# A helical minibinder against a bacterial glycosyltransferase

The binder covers a surface of a bacterial glycosyltransferase where strands, loops and helices meet, exposing aromatic, aliphatic and charged side chains. It is a 64-residue minibinder with two helices joined by an acidic loop.

Target sequence: MIHTCIPYASRASDKNIGAVYNNFMNMIPDADWACFLDHDAMFTTLDWYKQLEDIVESLSVSHHDAGLLTVCTNRIGNFEQIIQGIEPQNHDIYYHRKIGKQRQIEYGNSLRECEHLISGVVILISKDVWKKTSGFADGFLGVDNDIDRKIRELGYKSYIIDGVYCYHWYRADGIPMQGMGYSEDSNLSAI

Starting binder: MSFAEWKQLKFEQFLEENKDIFAFLDDDDDDDDDEVIEAKNELDEAFKKFPQEVMDKYIELLEQ

Modelled complex:
């Protein structure tokens, strides 16, 4: 089973979003997965959950080295996750749903190895893999990069699900983010 | 209800409320058609509220 979470750290908690990730992982069953999704992102197809379930169920046969999975999007720090040839600043929801449907048809459940450290939008990780790490780092910056680095140090790989597309509208609505752990300087470490 | 469940429910409600507009647009007719342009504008106007509602809820949770 996959347990979905939109992580947030209250301002009173000193912005420790890493603790929020770890607390959620502690609450799920040992055999299960977490899907962390950014608040300003949305899966563009209705059957995304079933698709993710099918993918994680197949990993023991197809990709036994998979430690972490993510998805394609219009905007994020890691260029490997970005769909080419689209309008990343387009706010038309029909536009993004059409992209999501077309990618699902074209790519299905195919996985692509991610060479650089993943950048948020979606973090799909099993409790089993998480338990083998020291967990998510404390703090609010680079927590996604840190967990990816940790799983890679254990010999796992990170994968992009080419057939799943999230619309990430960050700054698209004109609302400025304050103290939320996002950064325009959130460049991926070259690995 | 978790924030993730609330957000998904709100998005599904938006899709249901506008399902006829989505179905019309899936016909793949000419983007220059006045009815297609008007339908896209209607969806855009209806959807603008969703990111704002999500952000308002997110800020509320941060202030707890």
């Amino acid at each position: 089973m996959i347990h979905t979470c939109i992580p947030y750290a209250s301002r009173a908690s000193d912005k420790n979003i890493g603790a929020v990730y770890n607390n959620f992982m502690n609450m799920i069953p040992d055999a299960d997965w977490a899907c962390f999704l950014d608040h300003d992102a949305m899966f563009t197809t209705l059957d995304w959950y079933k698709q993710l379930e099918d993918i994680v169920e197949s990993l023991s046969v197809s990709h036994h080295d998979a430690g972490l999975l993510t998805v394609c999007t219009n905007r994020i720090g890691n260029f490997e996750q970005i769909i080419q040839g689209i309008e990343p600043q387009n706010h038309d929801i029909y536009y993004h749903r059409k992209i999501g449907k077309q990618r699902q048809i074209e790519y299905g459940n195919s996985l692509r190895e991610c060479e650089h450290l993943i950048s948020g939008v979606v973090i799909l990780i099993s409790k089993d893999v998480w338990k083998k790490t020291s967990g998510f780092a404390d703090g609010f910056l680079g927590v996604d990069n840190d967990i990816d680095r940790k799983i890679r140090e254990l010999g796992y790989k990170s994968y992009i699900i080419d057939g799943v597309y999230c619309y990430h509208w960050y700054r698209a609505d004109g609302i400025p983010m304050q103290g939320m752990g996002y950064s325009e300087d959130s460049n991926l470490s070259a690995i | 209800m978790s924030f993730a469940e609330w957000k998904q429910l709100k998005f599904e409600q938006f899709l249901e409320e506008n399902k006829d507009i989505f179905a019309f647009l899936d016909d793949d007719d000419d983007d220059d058609d006045d009815e297609v342009i008007e339908a896209k504008n209607e969806l855009d106007e209806a959807f603008k509220k969703f990111p704002q509602e999500v952000m308002d809820k997110y800020i509320e949770l941060l202030e707890q």

All structures and outcomes here are predictions, with no measured affinity behind them. Each round applies several edits to the best binder so far, the incumbent, and discards them unless the variant outperforms it.

## The helix faces along the target's strands

Round 1 makes Lys7→Leu, Phe14→Trp and Leu61→Ile, and the modelled interface deteriorates sharply. Binder Lys7, in the first helix, lies against target Ile6 and Met42 and hydrogen-bonds to the backbone of Asp38, His39 and Ala41. Leucine cannot donate these bonds, a plausible cause. The variant cannot be placed reliably, however, and the other edits also alter contacts, with target Ile93 and Tyr8 respectively.

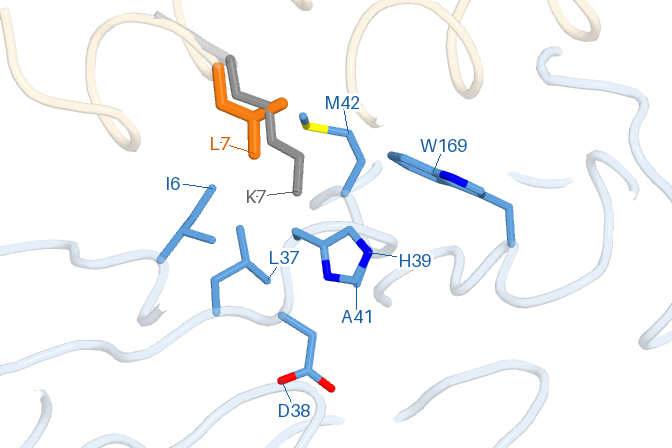
Lys7→Leu overlaid on the incumbent's pose near target Asp38, His39 and Ala41, with the old side chain gray, the new one orange and target residues blue. Here and below, any dashes link polar atoms that lie close in one sampled model; the text goes by what most predictions agree on, which may be fewer bonds.

In round 2, Ala4→Lys, Lys7→Arg and Glu12→Asp, all in the first helix, are computed to be strongly unfavorable. No dependable pose emerges. Arginine retains hydrogen-bond donors, and binder Glu12 only grazes target Leu46. Suspicion falls more on position 4, where a long, charged lysine replaces a methyl group fitted against target Thr4, Cys5 and Ile6.

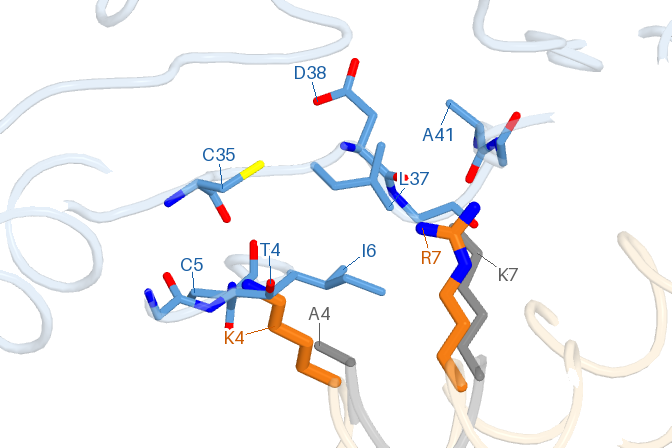
Lys7→Arg and Ala4→Lys overlaid on the incumbent's pose, with target Thr4, Cys5, Ile6 and Asp38.

Round 3 combines Leu25→Ile, Leu43→Tyr, Phe47→Asp and Leu62→Gln and comes out far behind in the prediction, its binding mode unresolved. Binder Phe47, in the second helix, covers target Ile93 and Tyr167. Aspartate would remove that cover and put a charge against a hydrophobic patch. The edits at 25 and 43, both near target Tyr94, may contribute.

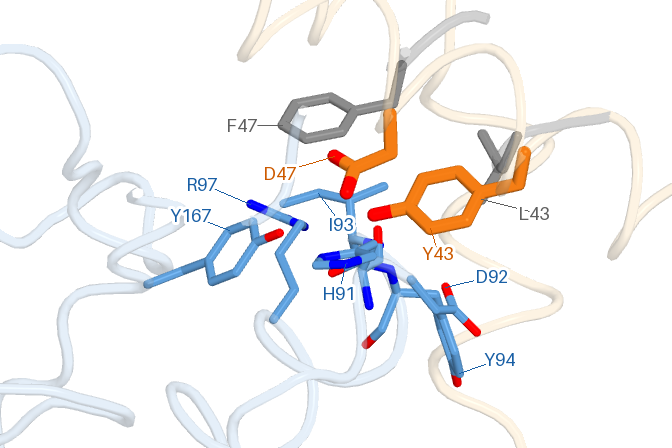
Phe47→Asp and Leu43→Tyr overlaid on the incumbent's pose beside target Ile93, Tyr94 and Tyr167.

With Lys7→Met, Phe11→Tyr, Pro51→Lys and Met55→Leu in round 4, the modelled interface deteriorates severely and the pose is uncertain. Binder Phe11 had rested on target Met42 and Ile93, Pro51 on Trp169, and Met55 lightly on His39. Methionine at 7 approaches lysine's length but lacks its amino group, so lost hydrogen bonds to the target backbone may again be responsible.

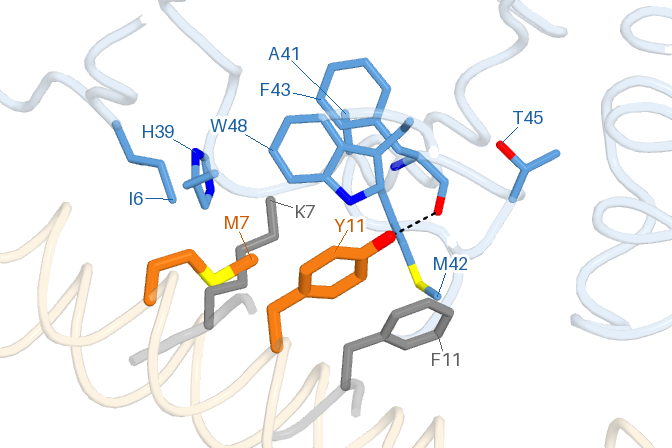
Lys7→Met and Phe11→Tyr with target Ile6, His39, Ala41 and Met42.

Round 5 introduces Gln8→Gly, Phe47→Asn and Tyr58→Phe, a set computed to be highly unfavorable. Glycine gives up the contact with target Trp48 and tends to destabilize helices, while asparagine offers little nonpolar surface to target Ile93 and Tyr167. The edit at 58 keeps the ring that meets target Tyr8 and His39. Without a credible pose, these effects cannot be separated.

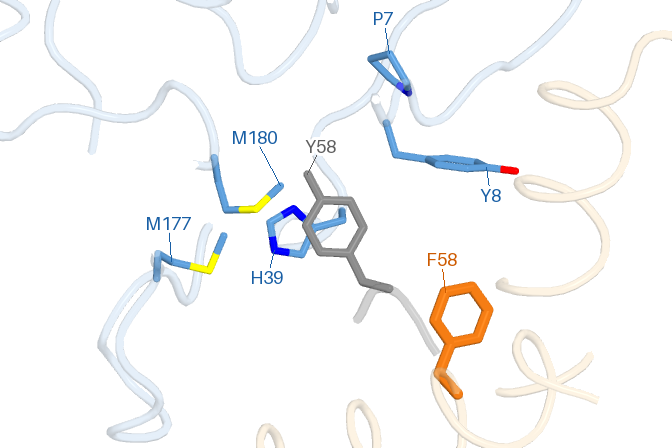
Tyr58→Phe overlaid on the incumbent's pose near target Pro7, Tyr8 and His39.

Ala4→Val, Phe11→Leu and Phe47→Leu put round 6 far behind in the prediction. All remain hydrophobic, yet no reliable complex results. Valine may crowd target residues 4 to 6, and the leucines may cover Met42, Ile93 and Tyr167 less fully than rings do. Shape therefore seems to matter alongside hydrophobicity.

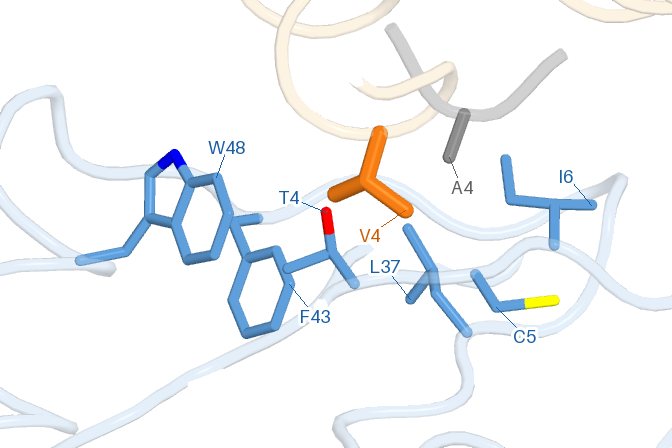
Ala4→Val with target Thr4, Cys5, Ile6 and Trp48.

## The rim around target Tyr8 and Tyr94

Round 7 tests Gln8→Phe, Tyr58→Phe, Leu62→Ala and Gln64→Val, and the modelled interface deteriorates greatly, leaving the docking in doubt. A rigid ring at binder position 8 may not fit against target Trp48. The remaining edits trim the binder's C-terminal end around target Tyr8, although alanine could still form the backbone hydrogen bond from position 62 to target Arg11.

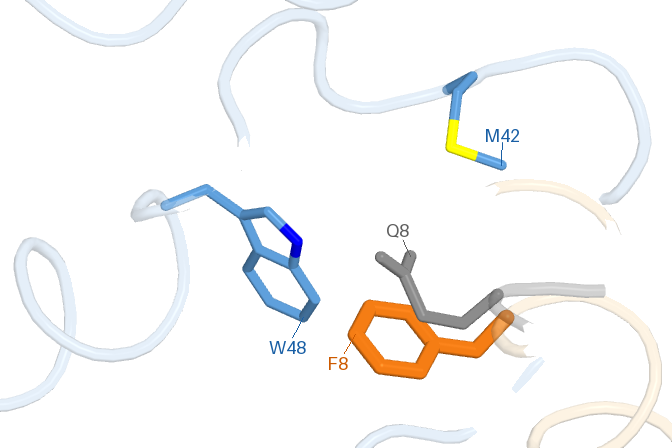
Gln8→Phe overlaid on the incumbent's pose beside target Met42 and Trp48.

The edits of round 8, Phe14→Tyr, Asp26→Glu, Leu61→Ala and Glu63→His, are computed to be very unfavorable and yield no trustworthy pose. Binder Asp26, late in the first helix, hydrogen-bonds to target Tyr94 and pairs with Lys101, and a longer glutamate could misplace that carboxylate. Alanine at 61 also removes most of the side chain lying against target Tyr8.

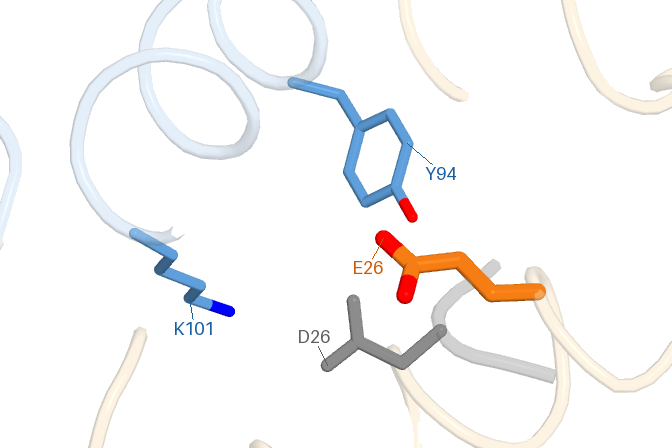
Asp26→Glu overlaid on the incumbent's pose with target Tyr94 and Lys101.

## The centre, from target Met42 to Arg97

Round 9 brings together Lys7→Arg, Phe11→Tyr, Asp44→Asn and Met55→Leu and comes out ahead in the prediction. Binder Arg7 keeps the hydrogen bonds to the backbone of target Asp38, His39 and Ala41 and extends its packing to Leu37. Binder Tyr11 stays against target Met42 but trades its Ile93 contact for a hydrogen bond to Arg97.

In the second helix, Asp44 had only brushed target His91, whereas Asn44 hydrogen-bonds to target Asp92 and the Ile93 backbone. A neutral amide plausibly suits this acidic neighbor better than another carboxylate. Binder Leu55 remains marginal at target His39.

No edit can be credited alone, and all four are carried forward. Those at 7, 11 and 55 appeared in round 2 or 4, which suggests that their companions caused those losses.

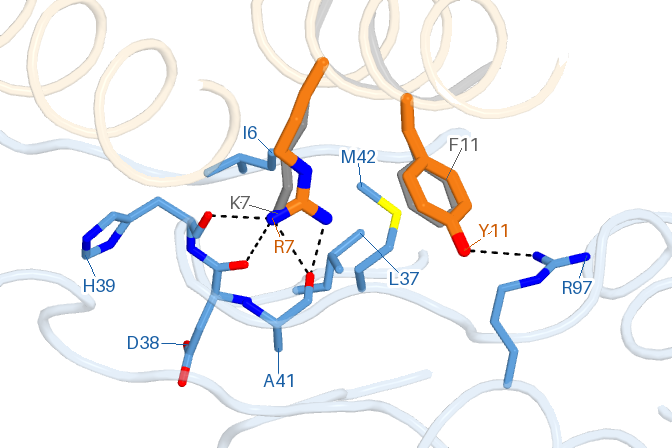
Lys7→Arg and Phe11→Tyr with target Leu37, Asp38, His39, Ala41, Met42 and Arg97.

In round 10, Phe3→Glu, Phe47→Asp, Leu55→Asp and Ile59→Val make the modelled interface deteriorate steeply against the new incumbent. Binder Phe3 had covered target Ile6 and His39, and Phe47 had covered Ile93. The variant finds no settled position, perhaps because carboxylates are costly to bury where these rings lay.

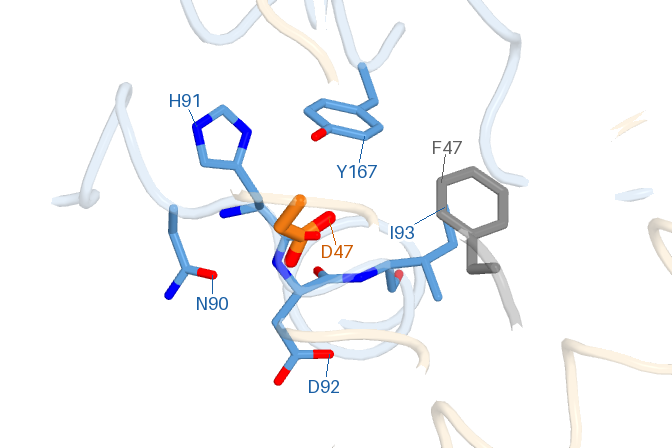
Phe47→Asp overlaid on the incumbent's pose near target Asp92, Ile93 and Tyr167.

Round 11, with Phe14→Tyr, Leu25→Val and Leu61→Met, is computed to be strongly unfavorable despite its conservative chemistry. Binder Leu25 leans on target Tyr94 and hydrogen-bonds to it through the backbone, and valine is shorter and less suited to a helix. The other edits alter packing against target Ile93 and Tyr8. With the pose undetermined, the contacts do not explain so large a loss.

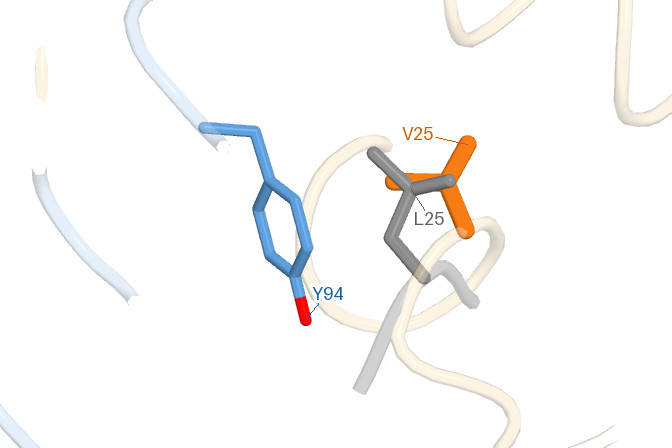
Leu25→Val overlaid on the incumbent's pose beside target Tyr94.

## The outer contacts of both helices

Round 12 changes the second helix with Lys40→Gln, Leu55→Ser, Tyr58→Gln and Ile59→Met, and falls far behind in the prediction. Its placement is unreliable. Binder positions 40, 55 and 59 had little or no target contact, so the likeliest cause is removal of the Tyr58 ring from target Tyr8 and His39.

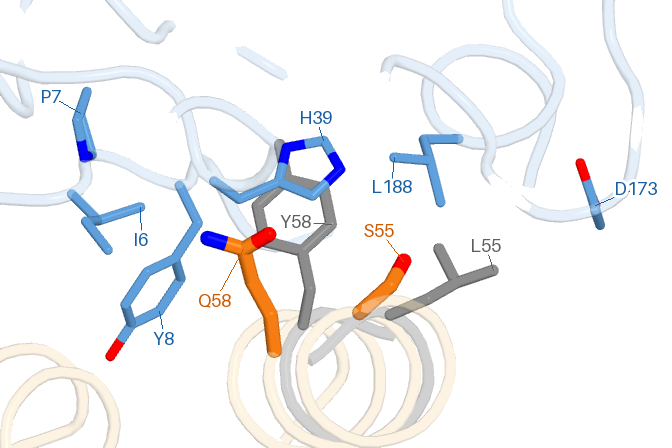
Tyr58→Gln and Leu55→Ser overlaid on the incumbent's pose with target Tyr8, His39 and Asp173.

After Arg7→Val, Leu15→Tyr, Phe22→Arg and Leu25→Ile in round 13, the modelled interface deteriorates drastically, with no convincing pose. Valine at 7 cannot hydrogen-bond through its side chain to the target backbone. Arginine at 22 also places a positive charge where the binder's ring had met target Tyr94 and Arg97, inviting repulsion from the latter.

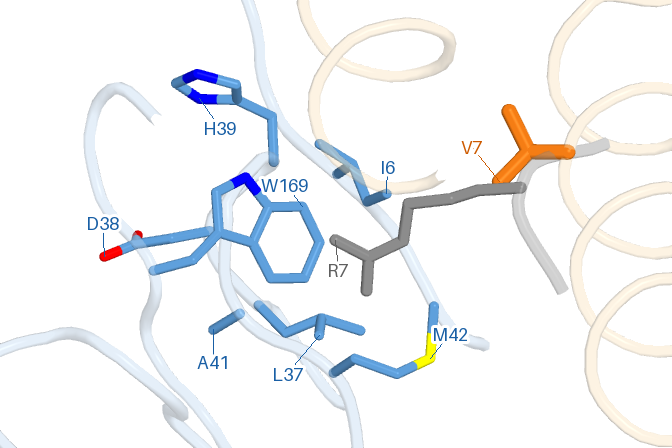
Arg7→Val overlaid on the incumbent's pose near target Leu37, Asp38, His39 and Ala41.

Round 14 applies Glu12→Lys, Leu15→Phe, Phe50→His and Leu62→Tyr, which together are computed to be highly unfavorable. Binder Leu15 fits against target Leu46 and Arg97, where a ring may be too bulky. Histidine at 50 is a more polar partner than phenylalanine for target Met42 and Trp169. Both explanations are tentative, since the complex is poorly defined.

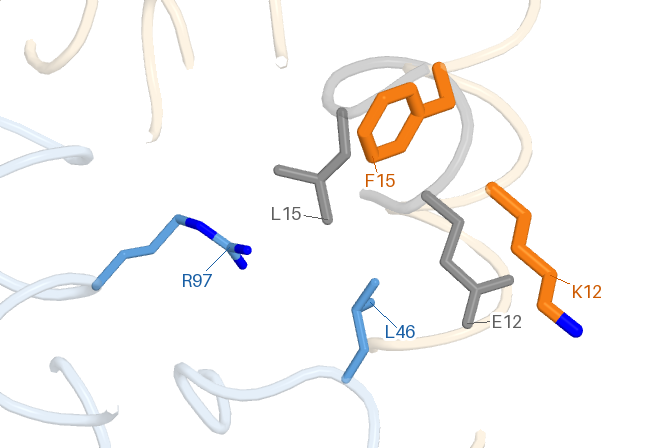
Leu15→Phe and Glu12→Lys overlaid on the incumbent's pose with target Leu46 and Arg97.

Phe3→Tyr, Phe14→Asn and Phe22→Trp leave round 15 far behind in the prediction and without a secure pose. These first-helix rings had met target Ile6 and His39, Ile93, and Tyr94 and Arg97, respectively. Asparagine sacrifices the most hydrophobic surface. Larger rings at 14 also accompanied losses, so the fit there may be narrow.

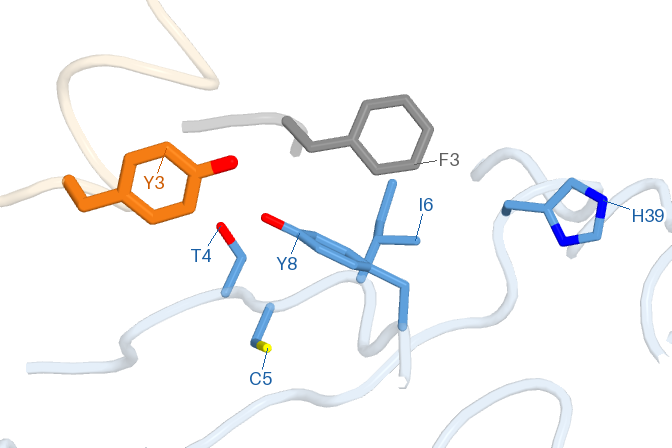
Phe3→Tyr overlaid on the incumbent's pose beside target Ile6, Tyr8 and His39.

Round 16 makes Arg7→Glu, Tyr11→Trp, Leu25→Arg and Phe50→Asp, and the modelled interface deteriorates heavily. Glutamate at 7 would face target backbone carbonyls with a negative charge and no donor. Tryptophan lacks the hydroxyl that reaches target Arg97, and the other edits put charges against target Tyr94 and Met42. Any of these could explain why no clear pose survives.

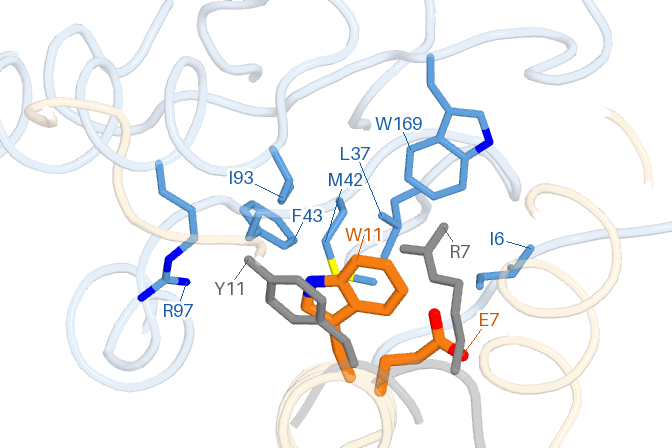
Arg7→Glu and Tyr11→Trp overlaid on the incumbent's pose with target Leu37, Met42, Ile93 and Arg97.

## The second helix and the loops beside it

In round 17, Ala23→Asp, Pro51→Lys and Leu62→Met are computed to be strongly favorable, and all are carried forward. Binder Pro51 had touched only target Trp169. Lys51 keeps that contact, reaches Ile175 and forms a salt bridge with Asp173. Its long chain suits a nonpolar surface ending in an acid, and removing proline may steady the helix. Binder Asp23 has no persistent target contact, and Met62 retains the backbone bond to target Arg11.

Elsewhere, binder Lys40 gains a salt bridge to target Asp92, Phe47 regains Tyr167, and Asp26 adds a backbone bond to Tyr94 while losing its pairing with Lys101. Binder Phe50 leaves target Trp169, and Glu63 loses a salt bridge to Arg11. Lys51 is the most evident contributor, but it is not isolated, and it did not rescue round 4.

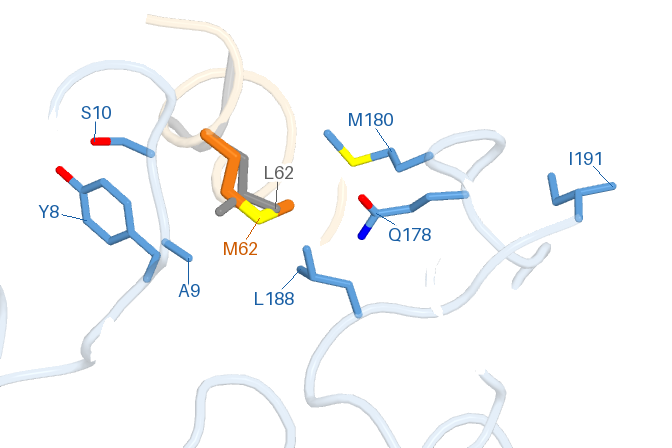
Leu62→Met with target Tyr8, Ala9, Ser10 and Met180.

Round 18 introduces Phe22→Tyr, Asn44→Ser, Leu55→Met and Met62→Lys and comes out far behind in the prediction. Binder Tyr22 keeps the contacts with target Tyr94 and Arg97, Met55 settles against His39, and Lys62 adds packing with Tyr8. Ser44, however, loses the hydrogen bonds to target Asp92 and Ile93, probably because it is too short. The bridge from binder Lys40 to target Asp92 and the backbone bond from binder Asp26 to target Tyr94 also disappear. This polar network appears to outweigh the added packing, and the incumbent stays.

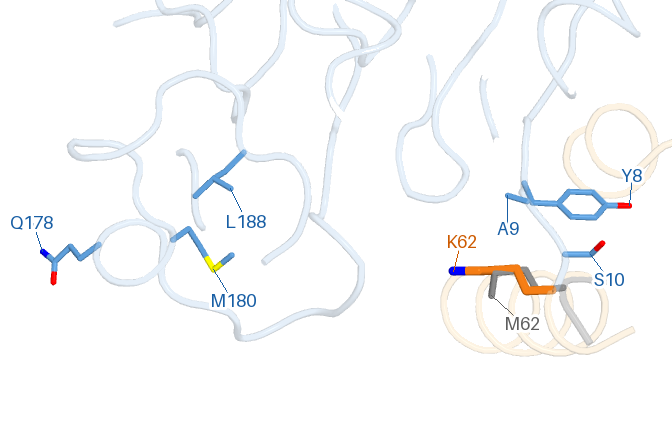
Met62→Lys with target Tyr8, Ala9, Ser10 and Gln178.

## What the target wants from a binder

The best design is that of round 17, with a confidently modelled interface far ahead of the start. It carries Lys7→Arg, Phe11→Tyr, Ala23→Asp, Asp44→Asn, Pro51→Lys, Met55→Leu and Leu62→Met.

Final binder: MSFAEWRQLKYEQFLEENKDIFDFLDDDDDDDDDEVIEAKNELNEAFKKFKQEVLDKYIELMEQ

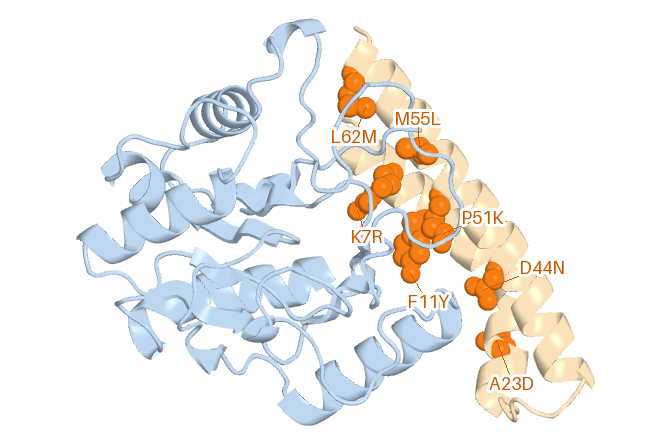
The final complex, with the target pale blue, the binder pale orange and side chains that differ from the start shown as orange spheres.

Because edits always came in groups, these preferences are inferences. The predictions favor a long, positively charged donor at binder position 7, facing the backbone of target Asp38, His39 and Ala41. They also favor tyrosine at 11 for target Met42 and Arg97, asparagine at 44 and lysine at 40 for target Asp92, and lysine at 51 for target Trp169, Asp173 and Ile175.

Around these polar contacts, the predictions favor retaining the binder's phenylalanines at 3, 14, 22, 47 and 50, tyrosine at 58, leucines at 15, 25 and 61, and a small alanine at 4. They disfavor nonpolar or acidic residues at 7, a shortened side chain at 44, and charges in place of the packing rings. Even conservative replacements at the hydrophobic contacts often accompany large predicted losses.